Nanobody variants against the energy transducer TonB from Comamonadaceae

The site addressed here poses a mixed chemical problem. Its centre is greasy, with a tyrosine, a proline, a leucine, a tryptophan and a methionine close together, and a binder must cover them with apolar or aromatic side chains. Around that patch sit arginines and a lysine, whose positive charges need a polar or acidic partner, or at least no burial against grease. Along one edge, a loop and the start of a strand offer backbone groups that can be reached by hydrogen bonds. A good binder has to satisfy all three at once.

The target is the energy transducer TonB from Comamonadaceae, possibly a single domain of it. TonB proteins pass energy from the inner membrane to transporters in the outer membrane. The binder is a nanobody, and both chains are numbered sequentially from their first residue.

Target sequence: MVAAPSAAETPQDYKQDAARHLYAAYAPLVRKGKLEPLLYGVAIVETELDVDGKVLGVQILRPPAAPEVGPWIVRMIQAASPLPAPARMGPGRFTEIWLVERAGTFQLDTLSEGQN
Starting nanobody: QVQLVESGGALVQPGGSLRLSCAASGFTIKNSLLRWYRQAPGKEREWVAGMFEPVGFTSYEDSVKGRFTISRDDARNTVYLQMNSLKPEDTAVYYCNVKGKDDYWGQGTQVTVSS

This is the structural model for those sequences.
């Protein structure tokens, strides 16, 4: 899936565009509403992009307790490449917190709807 | 018109194997989150296994890991649960769930593990 370039001028606004792109790519997996009380994994993930939004690398900065969650997140980000081109900011890195439920659904912190 | 129909539940001895099937009609399972749940008498329904093939996601509840395998056949529009090394604690009604735009559930199939 190829997204339109991001008009974001700040990292905070870019994270919104990237998160919406990931939600579109993985709509069946997105948890609608509040997350379950106990999450399966919480990961802090850094993604490096070129000027066109191509994913150059994905690094798990804070690994989740469940070992399969990290590799799964990496594959999801790589398969959603390219992300919206960071046209006004240029190439760089951004971080996102992934909030993963046991049954395979997730939310991103940037678009989180809370937790029960 | 839209249905998920589970089959394959049976009475089996401890250590035995079963393969459950979940046939979907009226919608496609492709690109959906595919899951199995189970509910033992007097207990809450619990998640057992899930898969999302486009990115190779497969995950299992700890007590079934290594014994159960979720899979699918896109041509038959069917989800499977291969259950090996069955134990009495696996006794339950097993439910198929397919989550895409909508969230669909089957009626359940009874698995009983007893000598």
């Amino acid at each position: 899936m190829v997204a339109a370039p991001s008009a974001a001028e700040t990292p905070q606004d870019y994270k919104q565009d990237a998160a919406r792109h990931l939600y579109a790519a993985y709509a069946p997996l997105v948890r609608k509403g509040k997350l379950e009380p106990l999450l399966y994994g919480v990961a802090i993930v850094e993604t490096e992009l070129d000027v066109d939004g191509k994913v150059l690398g994905v690094q798990i900065l804070r690994p989740p307790a469940a070992p399969e969650v990290g590799p799964w997140i990496v594959r999801m980000i790589q398969a959603a490449s390219p992300l919206p081109a960071p046209a006004r900011m240029g190439p760089g890195r951004f971080t996102e917190i992934w909030l993963v439920e046991r049954a395979g659904t997730f939310q991103l912190d940037t678009l989180s709807e809370g937790q029960n | 018109q839209v249905q998920l129909v589970e089959s394959g539940g049976a009475l089996v001895q401890p250590g035995g194997s079963l393969r459950l099937s979940c046939a979907a009609s009226g919608f496609t399972i492709k690109n959906s989150l595919l899951r199995w749940y189970r509910q033992a008498p007097g207990k809450e329904r619990e998640w057992v296994a899930g898969m999302f093939e486009p990115v190779g996601f497969t995950s299992y509840e700890d007590s079934v890991k290594g014994r159960f395998t979720i899979s699918r056949d896109d041509a038959r529009n069917t989800v499977y649960l291969q259950m090996n090394s069955l134990k009495p604690e696996d006794t339950a009604v097993y439910y198929c769930n397919v989550k895409g735009k909508d969230d669909y559930w089957g009626q359940g199939t009874q698995v009983t593990v007893s000598s």

In the starting model, the nanobody's CDR2 covered the greasy centre. Its Phe52 packed on the target's Tyr26, Pro28 and Leu29, its Val55 on Tyr26, Trp72 and Met76, and its Phe57 on Trp72 and Gly104. Val55 also made a hydrogen bond to Arg75 through its own backbone. From CDR1, Leu33 packed on Leu29, and the side chain of Arg35 hydrogen-bonded to the backbone of Ala103. From CDR3, the Lys99 side chain reached the backbone of Pro28 and Val30. In the framework, Trp47 packed on Arg102 and Ala103, and Asp62 formed a salt bridge with Arg102.

Every structure below, and every gain, loss or neutral result, was computed; none was measured in the laboratory. Each variant carried one substitution and was compared with the parent, the best design up to that point.

1. If one had to sum up Lys101 to Gln in a word, it would be neutral, as far as the prediction went, and the parent stayed as it was. Lys101 sits in CDR3 and had no steady contact with the target. Gln101 made only a slight contact with the target's Lys32. The swap removed a positive charge near another one, but with so little contact on either side, it probably had little to act on.

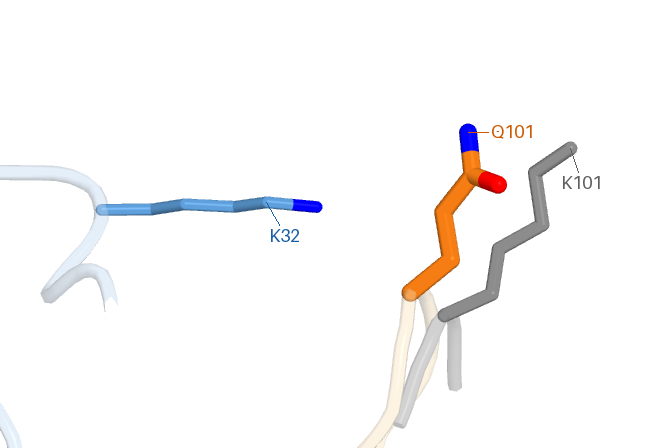
Close-up of Lys101 to Gln, with the old side chain in gray, the new one in orange and the target's Lys32 in blue. Throughout, dashed lines are the polar contacts of just the one model drawn; the description keeps to bonds found in a majority of the models.

2. Predicted affinity for the Val55 to Ile variant stayed the same, so the parent was again kept. Residue 55 lies in CDR2, over the target's greasy centre. Ile55 held every contact of Val55, namely the packing on Tyr26, Trp72 and Met76 and the backbone hydrogen bond to Arg75, and added packing on Arg75. Both side chains are apolar and differ by a single carbon, which may be why so little changed.

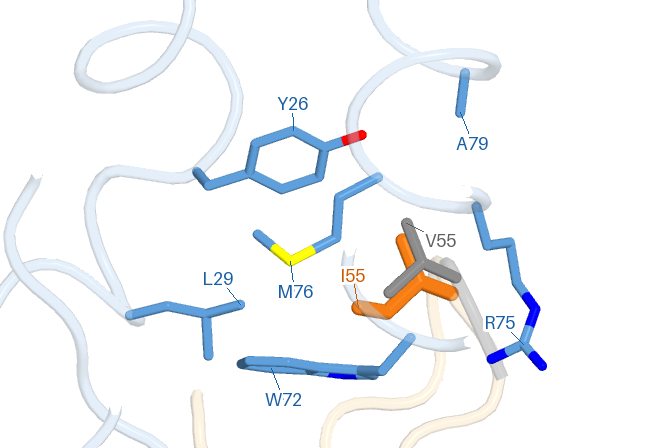
Close-up of Val55 to Ile, with the target's Tyr26, Leu29, Trp72, Arg75, Met76 and Ala79.

3. Tagged Arg35 to Val, the binder was now predicted to bind the target less readily, and the parent did not change. Arg35, in CDR1, packed on the target's Ala103 and used its side chain to hydrogen-bond to that residue's backbone. The model of the variant was too uncertain for new contacts to be read from it. Valine has no polar group in its side chain, so it could not have replaced that hydrogen bond, and this is the likeliest reason for the loss.

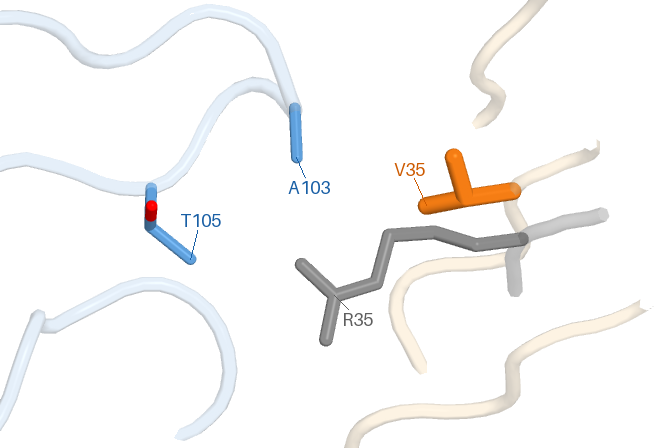
Close-up of Arg35 to Val, with the target's Ala103 and Thr105.

4. The binder bearing Gly100 to Thr was predicted to engage the target more tightly than the parent did, and it became the new parent. Residue 100 is in CDR3, at the edge of the target's Pro28. Thr100 itself made only slight contacts, with Ala27 and Pro28. The larger changes were nearby: the backbones of Tyr60 and Lys101 gained hydrogen bonds to Arg102 and Lys32, and Asp102 gained a salt bridge with Lys32. Glycine is the most flexible residue, so threonine may have helped by steadying the loop.

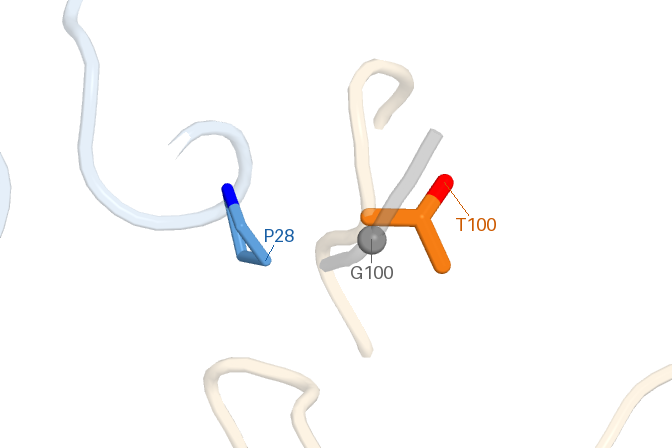
Close-up of Gly100 to Thr, with the target's Pro28.

5. Arg35 to Ile, summed up in a word, came out as worse, and by a large margin in the prediction; the parent kept its arginine. As before, Arg35 had been packing on the target's Ala103 and hydrogen-bonding to its backbone. No trustworthy placement of Ile35 emerged, so its own contacts are unknown. Isoleucine is bulkier than valine but equally unable to form a side-chain hydrogen bond, which suggests that filling space does not make up for the missing polar group.

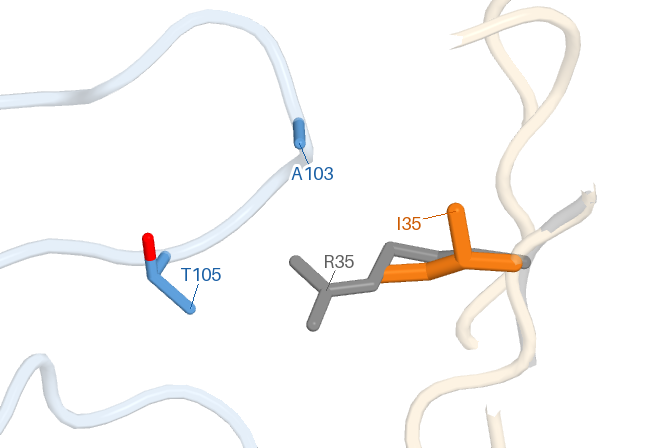
Close-up of Arg35 to Ile, the variant laid onto the earlier design's pose, with the target's Ala103 and Thr105.

6. Predicted affinity for the Thr100 to Asn variant went down sharply, and threonine was retained. Asn100 kept a slight contact with the target's Pro28 but lost the one with Ala27. Elsewhere, Val55 no longer packed on Trp72, Lys99 no longer packed on Pro28, and the Tyr60 backbone lost its hydrogen bond to Arg102. A new salt bridge between the binder's Lys65 and the target's Glu68 evidently did not compensate. The scattered losses fit the result, but why asparagine should cause them is not clear from the contacts.

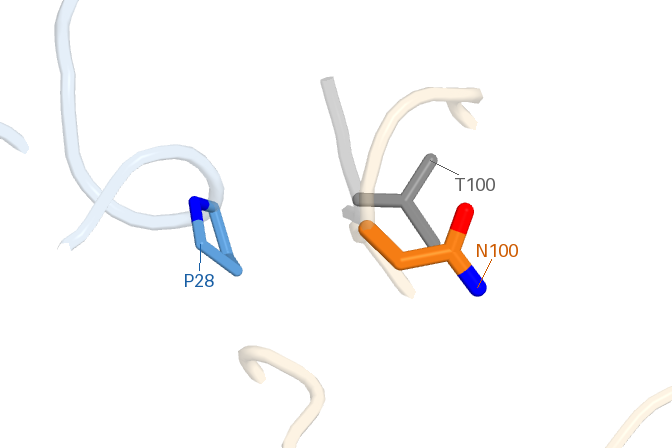
Close-up of Thr100 to Asn, with the target's Pro28.

7. Tagged Val55 to Ile, this time alongside Thr100, the binder was predicted to bind the target more readily, and the variant became the parent. The same substitution had been neutral when residue 100 was glycine. Val55 had packed on Tyr26, Trp72 and Met76 and hydrogen-bonded to Arg75 through its backbone, whereas Ile55 packed only on Arg75 and Met76. On paper that is a poorer set of contacts, so they do not explain the gain.

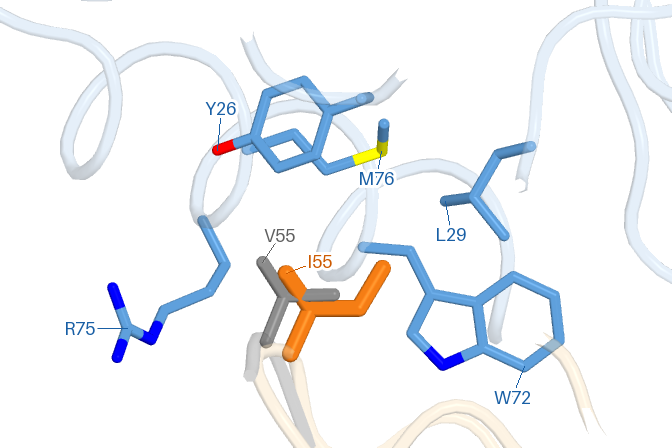
Close-up of Val55 to Ile, with the target's Tyr26, Leu29, Trp72, Arg75 and Met76.

8. The binder bearing Phe57 to Ile was predicted to engage the target as tightly as the parent did, and the parent was left alone. Phe57, in CDR2, packed on the target's Trp72 and Gly104. Ile57 held on to Trp72 but gave up Gly104, and the neighbouring Ile55 lost its packing on Arg75. Isoleucine is still a sizeable apolar side chain, which was perhaps enough to cover the tryptophan.

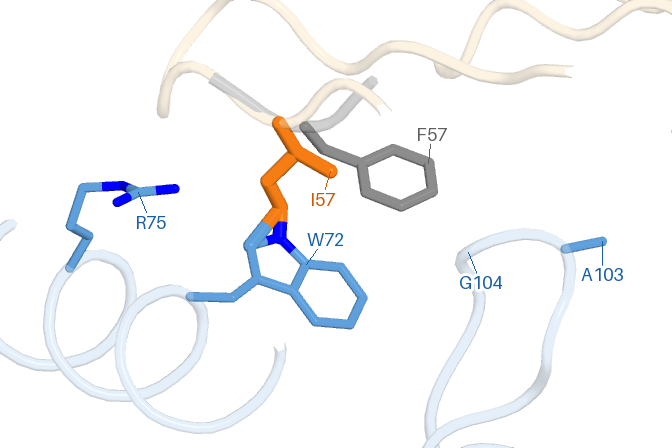
Close-up of Phe57 to Ile, with the target's Trp72, Arg75, Ala103 and Gly104.

9. For Ile55 to Leu, the one-word summary of the prediction would be better, and leucine was carried forward into the new parent. Ile55 had packed on the target's Arg75 and Met76. Leu55 packed on Tyr26 and Met76, and the backbone hydrogen bond to Arg75 was back. Phe57 shifted as well, trading Gly104 for Met76. The two side chains have the same number of carbons, so the difference probably lies in shape, with leucine's letting it lie against the tyrosine.

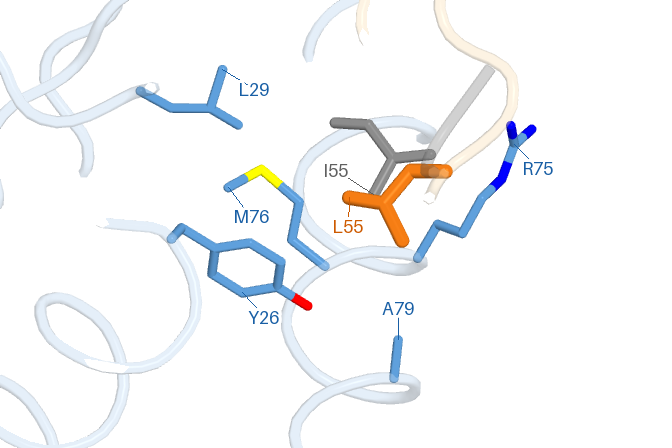
Close-up of Ile55 to Leu, with the target's Tyr26, Leu29, Arg75, Met76 and Ala79.

10. Predicted affinity for the Phe57 to Trp variant stayed the same, and phenylalanine remained in the parent. Phe57 now packed on the target's Trp72 and Met76. Trp57 kept Trp72, lost Met76 and picked up Gly104, while Ser59 gained a hydrogen bond to Arg102. The larger aromatic ring seems to have exchanged one set of contacts for another of similar worth.

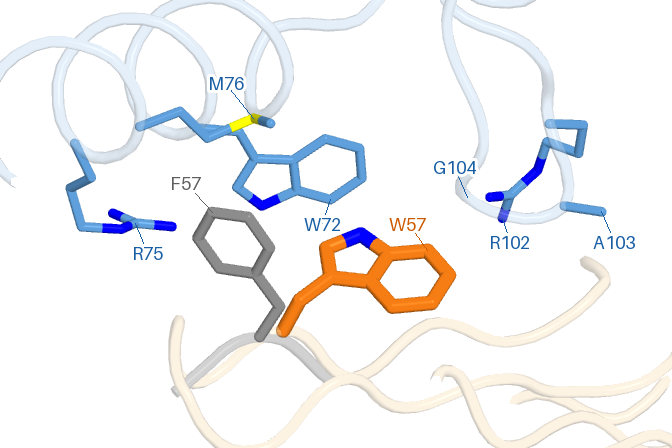
Close-up of Phe57 to Trp, with the target's Trp72, Arg75, Met76, Arg102, Ala103 and Gly104.

11. Tagged Phe57 to Val, the binder was predicted to bind the target far less readily, and the parent was unchanged. Val57 still packed on the target's Trp72 but no longer on Met76. Valine is the smallest side chain tried here, and it probably left part of the greasy surface uncovered. Isoleucine, only one carbon larger, had been neutral, though in a parent with Ile55, so the two results are not strictly comparable.

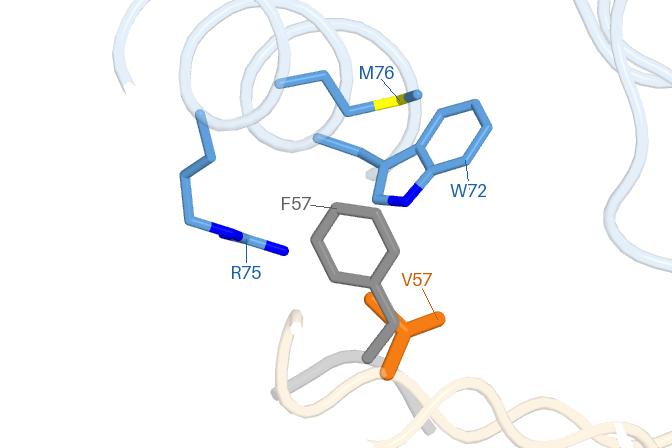
Close-up of Phe57 to Val, with the target's Trp72, Arg75 and Met76.

12. The binder bearing Lys101 to Gln was predicted to engage the target as tightly as the parent did, and lysine stayed. In this parent, unlike the starting design, the backbone of Lys101 hydrogen-bonded to the target's Lys32. With Gln101 that bond was gone, and the new side chain packed on Ala27 instead. One contact may have offset the other, and the lysine's charge again appeared to matter little.

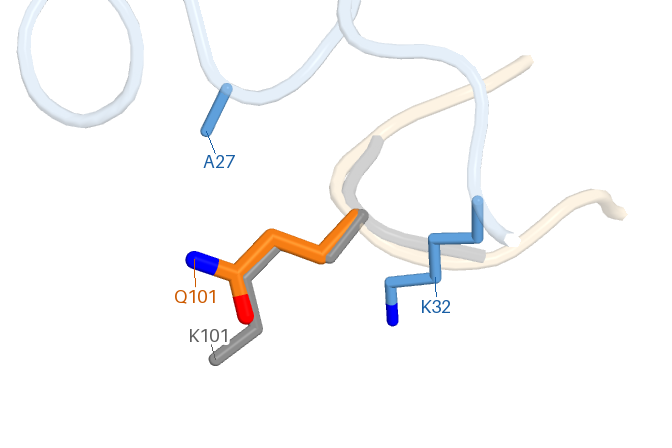
Close-up of Lys101 to Gln, with the target's Ala27 and Lys32.

13. If Asn31 to Val had to be summed up in a word, it would be worse, according to the prediction, and the parent kept asparagine. Residue 31 is in CDR1, at the margin of the interface, where Asn31 just grazed the target's Pro28. Val31 did the same, so the contacts do not account for the loss. Valine put an apolar side chain in place of a polar one at a position with little target surface to cover, which may be part of it.

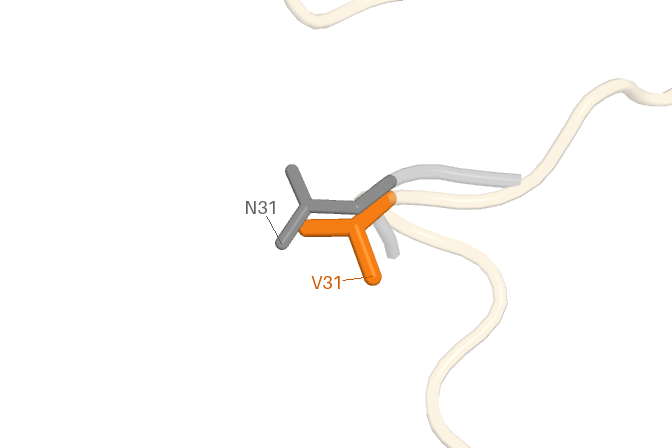
Close-up of Asn31 to Val, where no target residue is close enough to be drawn.

14. Predicted affinity for the Arg35 to Lys variant went down by a large margin, and arginine was kept. Lys35 was left with only a slight contact with the target's Ala103, without the hydrogen bond to its backbone, and Phe57 lost its packing on Met76. Lysine carries the same positive charge as arginine, so charge alone does not seem to be what this position needs.

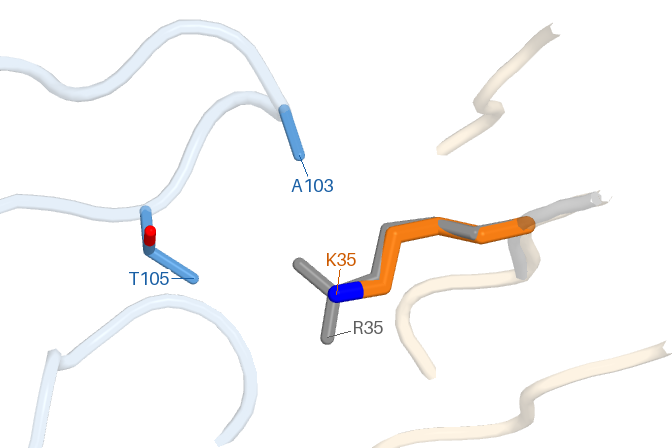
Close-up of Arg35 to Lys, with the target's Ala103 and Thr105.

15. Tagged Thr100 to Leu, the binder was predicted to bind the target less readily, and threonine stayed in the parent. Leu100 made the same slight contacts with the target's Ala27 and Pro28. What changed was around it: the Lys101 backbone hydrogen bond and the Asp102 salt bridge, both to Lys32, disappeared, while Asp62 regained its salt bridge with Arg102. The loss of both links to Lys32 is a plausible reason for the drop.

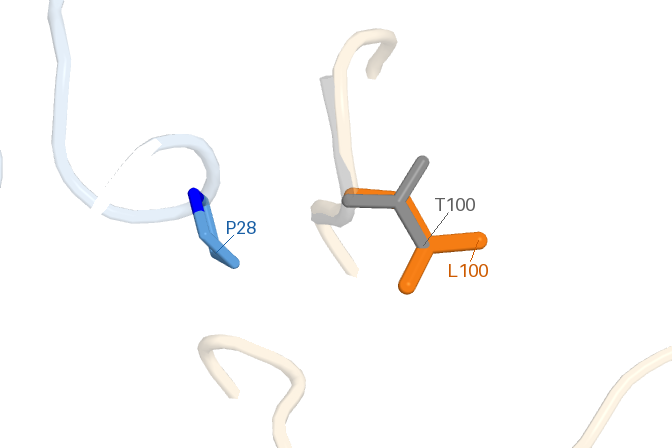
Close-up of Thr100 to Leu, with the target's Pro28.

16. The binder bearing Phe52 to Leu was predicted to engage the target far less tightly than the parent did, and the parent was not replaced. Phe52, in CDR2, packed on the target's Pro28 and Leu29. The variant's model was not reliable enough to show where Leu52 would sit. Leucine is apolar too, but it is smaller and lacks the aromatic ring, so it probably covers this surface less well.

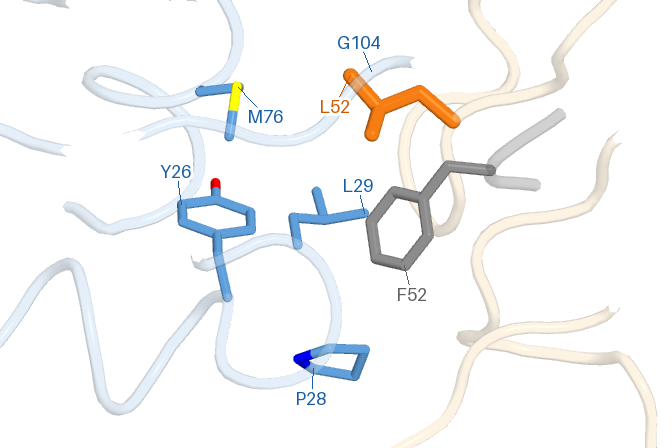
Close-up of Phe52 to Leu, with the target's Tyr26, Pro28, Leu29, Met76 and Gly104.

17. Asn31 to Arg, in a word, was neutral in the prediction, and the parent kept its asparagine. Arg31 grazed the target's Pro28 just as Asn31 had. Arginine is much larger and charged, yet it is polar, as asparagine is, and that may be why it was tolerated where valine was not.

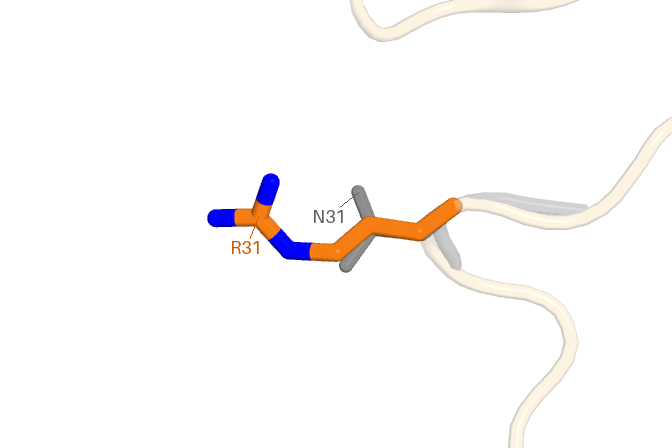
Close-up of Asn31 to Arg, where no target residue is close enough to be drawn.

The best design overall was therefore the parent from variant 9, which carries Thr100 and Leu55 in place of the original Gly100 and Val55. It was predicted to bind far better than the starting nanobody.

Final nanobody: QVQLVESGGALVQPGGSLRLSCAASGFTIKNSLLRWYRQAPGKEREWVAGMFEPLGFTSYEDSVKGRFTISRDDARNTVYLQMNSLKPEDTAVYYCNVKTKDDYWGQGTQVTVSS

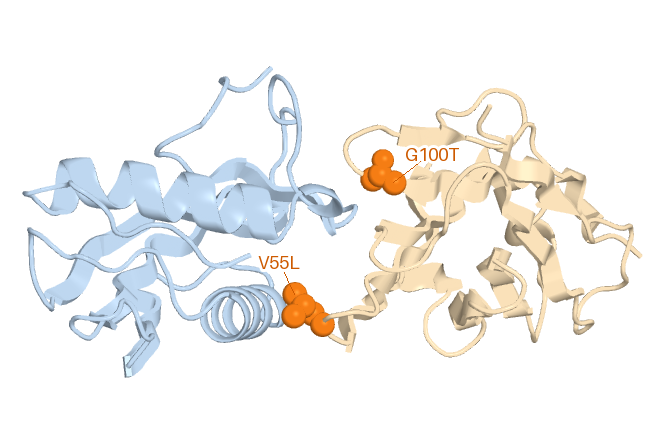
The whole final complex, with the target in pale blue, the binder in pale orange and the side chains that differ from the start as orange spheres.

Taken together, the predictions favor a binder that covers the greasy centre with well-sized apolar side chains. At position 55, leucine against Tyr26 and Met76 came out ahead of isoleucine, which beat valine only once Thr100 was present. Position 57 needs bulk over Trp72: phenylalanine and tryptophan looked equivalent, isoleucine was tolerated in a slightly different parent, and valine is best avoided. Position 52 favors phenylalanine over Pro28 and Leu29, although leucine was the only alternative tried.

At the polar edge, position 35 calls for arginine, whose side chain hydrogen-bonds to the backbone of Ala103. Valine, isoleucine and lysine all lost out, so neither grease nor a positive charge alone is an adequate substitute.

In CDR3, threonine at position 100 was favored over glycine, asparagine and leucine. Its own contacts are slight, so its value may lie in how it supports its neighbours, including the links from Lys101 and Asp102 to Lys32. Position 101 accepted lysine or glutamine. At the margin, position 31 accepted asparagine or arginine but not valine, which advises against adding grease where there is little to cover.

Leu33, Trp47 and Lys99 also touch the target in the final model, but they were never varied, so their importance remains an assumption.